The surface covered by this antibody combined a greasy patch with an acidic rim. Methionine, leucine, isoleucine and phenylalanine side chains lay mostly on helices, with glutamates among them and a pair of aspartates in a neighbouring loop. The target was a bacterial carrier domain-containing protein, and the binder was an Fv made of a heavy chain (HC) and a light chain (LC).

Target sequence: MGQRLEELMAGLFNVERSAITDSFSMKDTAAWDSLKHMELILSVEQTFDIDLTFEEIVAMQSVHDIRRILRGKGVNGEYGSGG

Starting Fv: VH: EVQLQESGPSLVKPSQTLSLTCSVTGDSIRHNERSWIRKFPGNKLEYMGYIDYEGDTFYHPSLKSRISITRDTSKNQHYLQLSSVTTEDTATYYCANGKGSYWGEGTLVTVSA VL: DIVLTQSPATLSVTPGDSVSLSCRASQSVGRFLHWYQQKSHESPRLLIKYAAFSLSGIPSRFSGSGSGTDFTLSINSVETEDFGMYFCQQDFGDSVTFGGGTKLEIK

Structure prediction before any mutation:
């Protein structure tokens, strides 16, 4: 889960994977504007096979937030393969 | 691939409760929202409501007093109950993943005396 | 309720034409506007999510634009399989509504 998210975001923002730390955030990243945000949301939904709610989308302002929300939706091991 | 299939009666009498089942295959249990949408004669679509991963429900305000959406995660099914139906509830009923990412085939329900 | 108004109600075109379908929201929905296609005897299919982003497998001739209240679905060089109904949907906040649809039909 964490490695897939880092690869996804590094590609989307055209940065090194090492830049995708928990503190990587919308407020500190000019390229993370509203259009890029919706592109990111769709990429996350497709990559992890989930649907995000409006509240979750608005709350996703950093990598930390994204990981917290994905965990809450059961991405890591809840009824999943290998789990 | 995700597949959704609606099942239930095609004819319901006025004042009765319409009950439909959505059976889901190929979908991860991690998908959190299961929804119902209906299409009236004349191509008008209405989002009826959803049930999330935690079992919390959200309903269109116009239906709130007569709708119930429930689920059985062990069977990978979710259910619609619409009470006190009238002829104006005649529609094709679809179950869907999320707010409309994947749709079932739809089932026509006619409400007629 | 947020009302979505689609125009025109019907668009009669020949294959090869390029068209634009309009969806106007009664209040801002940001980019929480999605486009669906429904062909005869089929279930709706999601084409464009979040105003501008095509789903995997959607032909590149489909594109979306707009934010706030005014949204457009564009189809470059309409093909015969594109005829059918097109609906916009908004899911801003805890509200979900659909537009009344645009019928794309052969001239």

Every structure and outcome here was computed, and none rests on a binding measurement. Residues are numbered sequentially along each chain, without an antibody numbering scheme, and binder residues carry an HC or LC label.

In the starting model, LC R31, F32, Y50, F53 and F92 covered the hydrophobic patch, which included target L35, M38, L42, F54 and I57. Framework residue LC K49 formed salt bridges with target E45 and D51, while HC S101 and the backbone of HC G98 hydrogen-bonded to that same aspartate. Each candidate was compared with the parent sequence, meaning the best design up to that point.

LC F53Y + LC G93N was predicted to weaken binding. In CDR-L2, LC F53 had rested against target L35, M38, E39 and L42, whereas LC G93 in CDR-L3 only grazed target F54. The candidate could not be placed reliably, so its new contacts were unknown. A hydroxyl may have been awkward on that largely nonpolar surface, but the loss of a flexible glycine could also have mattered.

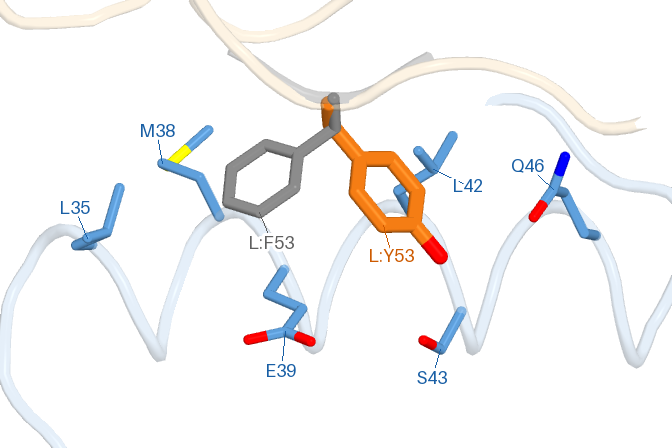
LC F53Y laid onto the parent's pose near target L35, M38, E39 and L42, with the old side chain gray, the new one orange and target residues blue. These views use one predicted model apiece and draw its polar contacts as dashes; only those that persist from model to model count as bonds in the text.

HC D56N + HC K99R scored above the starting design and became the parent sequence. HC 56, in CDR-H2, had no lasting contact with the target before or after. In CDR-H3, the lysine had brushed target T53 and F54, and the arginine brushed D51 and T53. Such light contacts did not explain the gain, although removing a negative charge may have suited an acidic target.

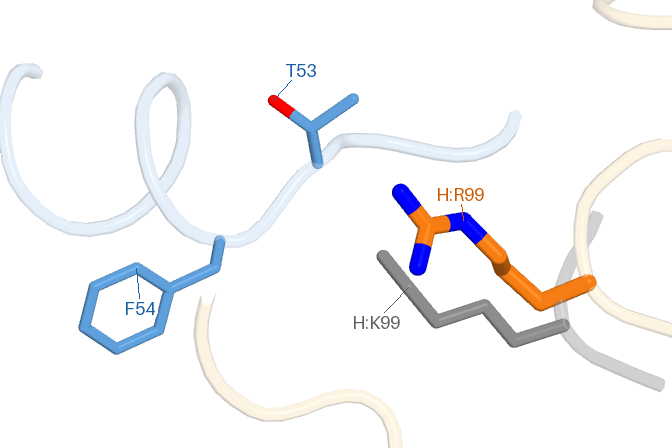
HC K99R beside target T53 and F54.

LC D91N + LC G93L scored level with the parent sequence and was not kept. LC 91 stayed at the fringe of target F54 with either side chain. The leucine at LC 93 settled against that ring, which glycine had hardly reached, but the extra hydrophobic contact brought the pair no net benefit.

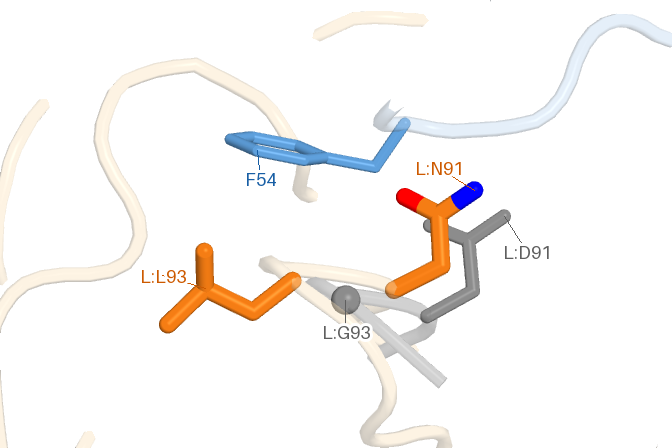
LC G93L and LC D91N near target F54.

HC R30L + LC F53W scored far below the parent sequence. HC R30, in CDR-H1, had lain against target Y79 and G80 and hydrogen-bonded to their backbone, something a leucine side chain cannot do. Tryptophan meanwhile put a larger ring where LC F53 had fitted against the helix. No dependable pose emerged, and either change could have been responsible.

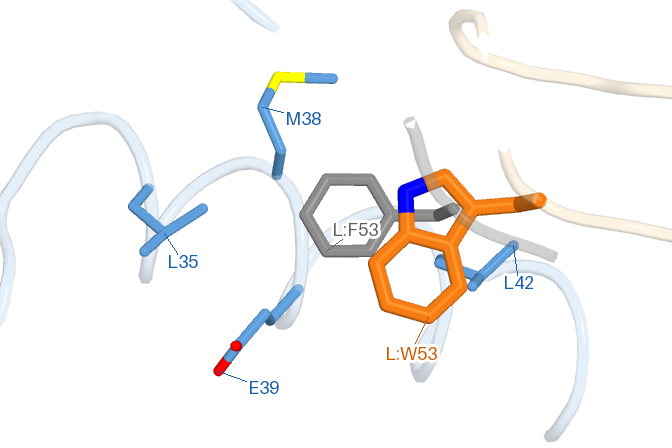
LC F53W with target L35, M38, E39 and L42.

HC S101T + LC L55M was predicted to weaken binding sharply. HC S101 had supplied a CDR-H3 hydrogen bond to target D51, while LC L55 only skimmed target L42 and Q46. Threonine retains a hydroxyl, but its added methyl group may have crowded the site or turned the hydroxyl away. With the pose uncertain, the methionine could not be ruled out.

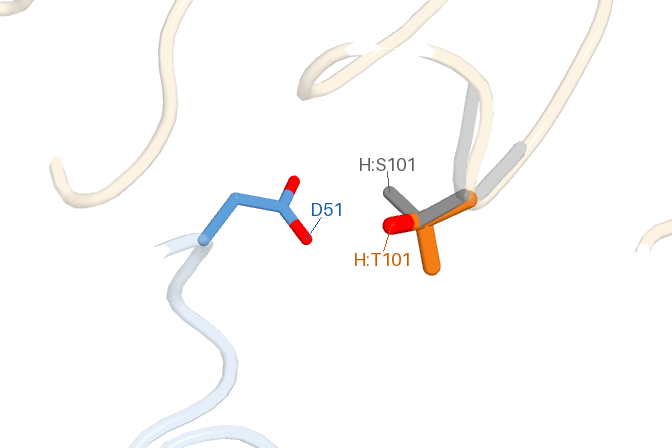
HC S101T laid onto the parent's pose next to target D51.

HC R30K + LC D91E left predicted binding essentially unchanged, and the parent sequence stayed. The lysine did not maintain the arginine's contacts with target Y79 and G80, and the glutamate remained as marginal to target F54 as the aspartate had been. This suggested that the hold of HC R30 near the target's C-terminus was dispensable.

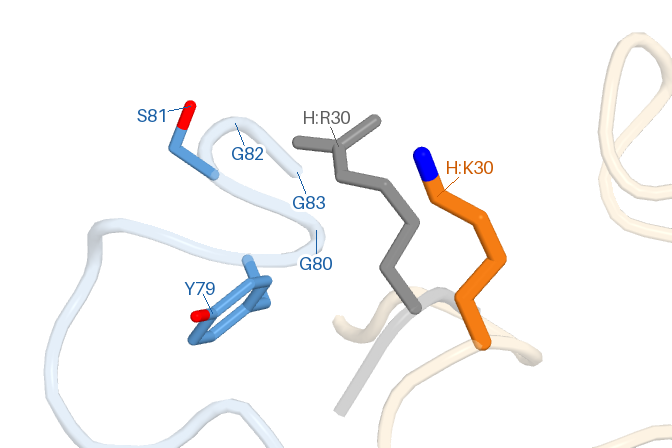
HC R30K near target Y79, G80, S81, G82 and G83.

LC F32M + LC Y50W scored well below the parent sequence, a large drop. LC F32, in CDR-L1, had leaned on target F54 and I57. LC Y50, in CDR-L2, had nestled among target M38, I41, L42, E45 and I57 while hydrogen-bonding to E45. The candidate had no trustworthy pose. Both replacements were hydrophobic, which hinted that ring shape or the tyrosine hydroxyl mattered beyond greasiness alone.

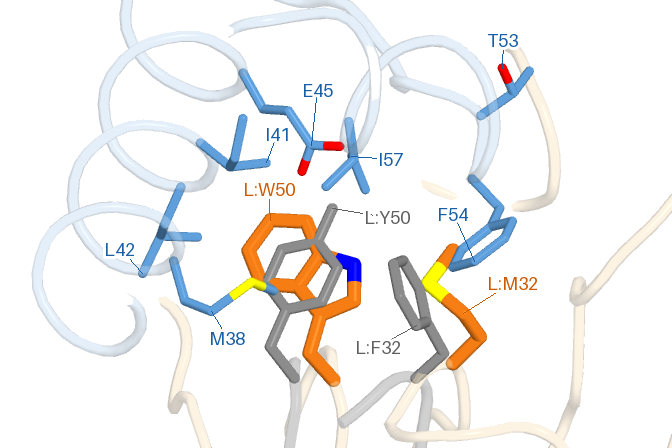
LC Y50W and LC F32M among target M38, I41, L42, E45, F54 and I57.

HC R30N + LC Y50R was predicted to weaken binding greatly, and its placement was also unresolved. Arginine at LC 50 could in principle pair with target E45, but it would bring a charge and a flexible chain to the hydrophobic residues that tyrosine had covered. Since the HC R30 contacts had seemed expendable, LC Y50R was the likelier cause, though it was not tested alone.

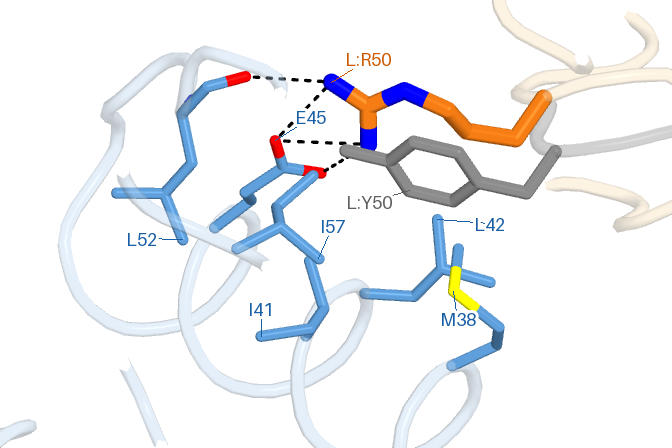
LC Y50R facing target M38, I41, L42, E45, L52 and I57.

HC Y53Q + HC E54I scored far below the parent sequence. In CDR-H2, HC Y53 had touched target G72, K73 and Y79 and hydrogen-bonded to the G72 backbone, while HC E54 made only glancing contact with G72 and Y79. No reliable complex was modelled. Glutamine may have been a poor substitute for the broad ring, or the branched isoleucine may have disturbed the loop.

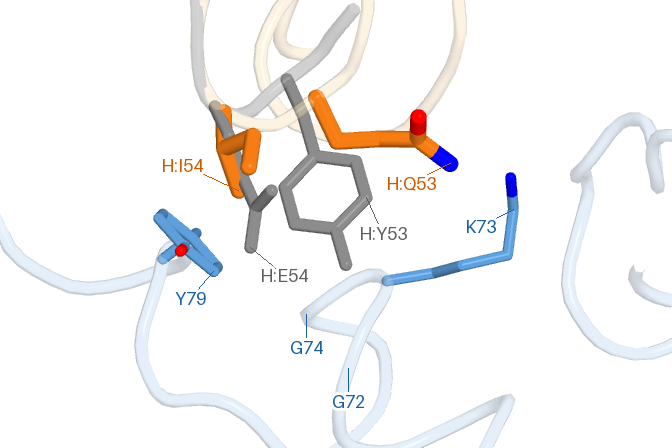
HC Y53Q and HC E54I laid onto the parent's pose near target G72, K73, G74 and Y79.

HC N32R + LC D94N was predicted to strengthen binding by a large margin and was carried forward as the parent sequence. HC N32, in CDR-H1, had hydrogen-bonded to the backbone of target D49. Arginine kept that bond, lay against D49 and added salt bridges to both D49 and D51. Its long, positive side chain was a natural match for the acidic loop and probably drove the gain. LC 94 stayed clear of the target, though shedding its negative charge may have helped too.

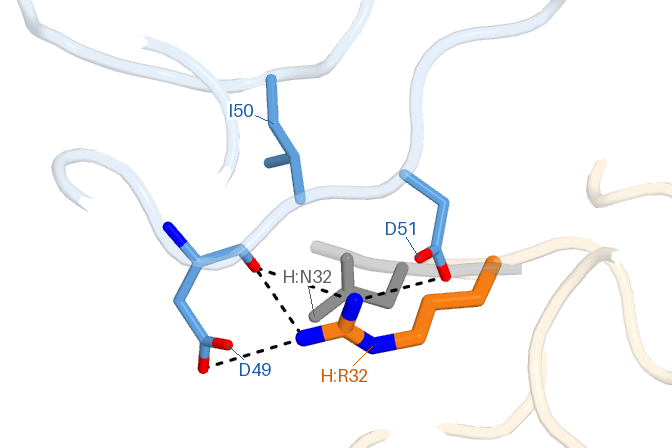
HC N32R with target D49, I50 and D51.

HC H31L + HC E33D scored about the same as the new parent sequence and was set aside. Leucine reached target Y79, where histidine had made no consistent contact. HC E33 had just grazed target T53, and the aspartate gained a backbone hydrogen bond to target D51 while bringing its own negative charge close to it. HC D27 also ended up near target D49, so repulsion may have offset the new contacts.

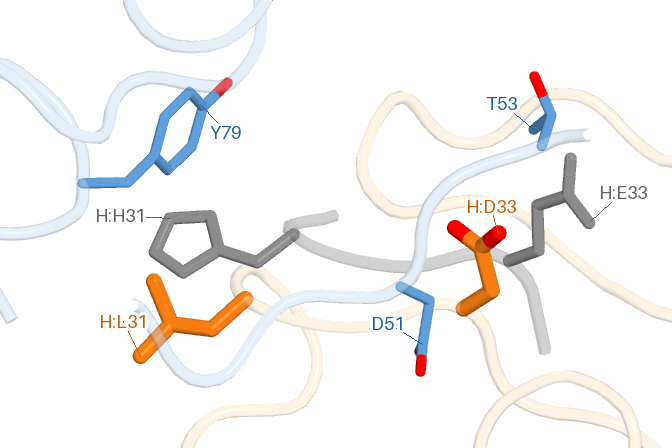
HC E33D and HC H31L near target D51, T53 and Y79.

HC G98N + LC F32P scored far below the parent sequence, with no settled pose. HC G98 had sat at the edge of target D51, and LC F32 had covered target M38, F54 and I57. Proline cannot supply that aromatic surface and constrains the backbone, while replacing the glycine could have reshaped CDR-H3. The two effects could not be separated.

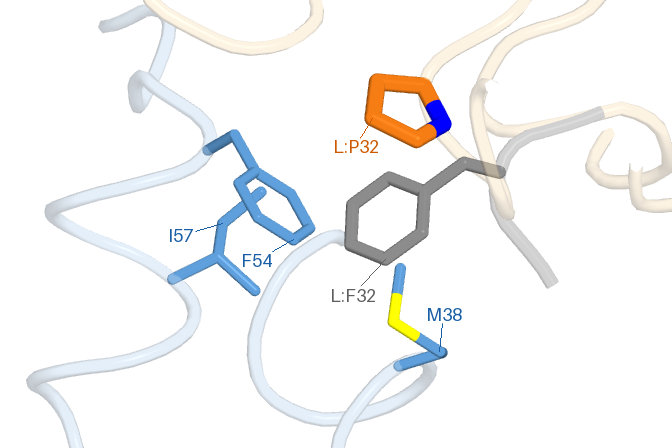
LC F32P opposite target M38, F54 and I57.

HC I29T + LC F32L was predicted to weaken binding. Threonine came faintly into contact with target D49, which the isoleucine had not engaged. Leucine at LC 32 still met target F54 but lost M38 and I57. The smaller side chain apparently could not span the patch, a reading consistent with the methionine and proline candidates.

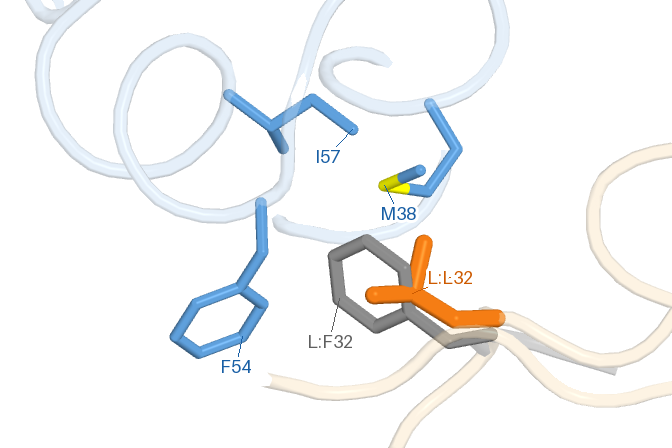
LC F32L with target M38, F54 and I57.

HC H31L + HC S101D scored far below the parent sequence and could not be positioned with confidence. HC H31L had already appeared in a neutral candidate, so suspicion fell on the aspartate. It replaced the hydroxyl that bonded to target D51 with a larger group of the same charge as D51. Together with the threonine result, this suggested a site that was particular about serine.

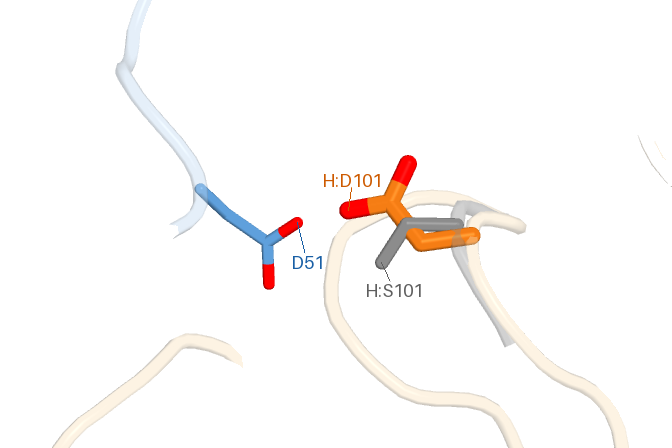
HC S101D laid onto the parent's pose beside target D51.

LC R31D + LC D91N was predicted to weaken binding substantially. LC R31, in CDR-L1, had stretched across target L35 and M38, and the short, acidic aspartate lost those contacts. LC 91 slipped away from target F54. Elsewhere, HC R32 lost its salt bridge to target D51 and LC K49 gained one. LC D91N had been part of a neutral pair earlier, making LC R31D the more probable cause.

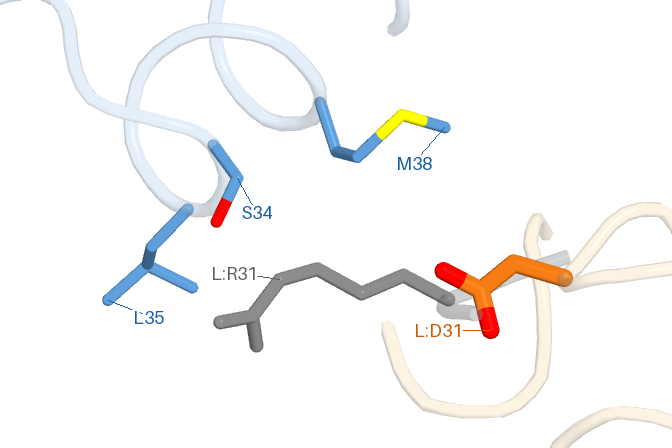
LC R31D near target S34, L35 and M38.

The best design overall carried HC N32R + HC D56N + HC K99R + LC D94N. It scored far above the start, and its interface was modelled with confidence.

Final Fv: VH: EVQLQESGPSLVKPSQTLSLTCSVTGDSIRHRERSWIRKFPGNKLEYMGYIDYEGNTFYHPSLKSRISITRDTSKNQHYLQLSSVTTEDTATYYCANGRGSYWGEGTLVTVSA VL: DIVLTQSPATLSVTPGDSVSLSCRASQSVGRFLHWYQQKSHESPRLLIKYAAFSLSGIPSRFSGSGSGTDFTLSINSVETEDFGMYFCQQDFGNSVTFGGGTKLEIK

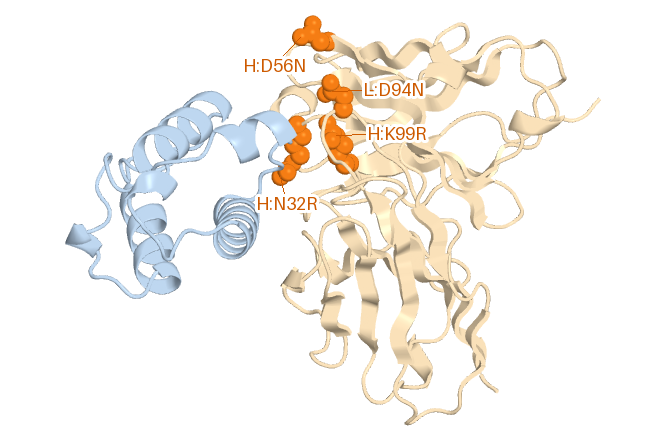
The final complex, with the target pale blue, the binder pale orange and the side chains that differ from the start as orange spheres.

Against this target, the predictions favored aromatic cover for the hydrophobic patch. That meant phenylalanine at LC 32 over target M38, F54 and I57, phenylalanine at LC 53 along the helix, and tyrosine at LC 50, whose ring met nonpolar residues while its hydroxyl could reach E45. The long LC R31 side chain and LC F92 completed that cover. At the acidic rim, they favored arginine at HC 32 for target D49 and D51, a small hydroxyl at HC 101 for D51, and the retained LC K49 for E45.

They argued against resizing the central LC aromatics, replacing the HC Y53 and E54 pair, or putting an acid at HC 101 or LC 31, with the caveat that every change was tried alongside another. Extra hydrophobic contact at the margins brought no evident gain, whereas both improved candidates removed an aspartate and introduced an arginine near the target's acidic loop.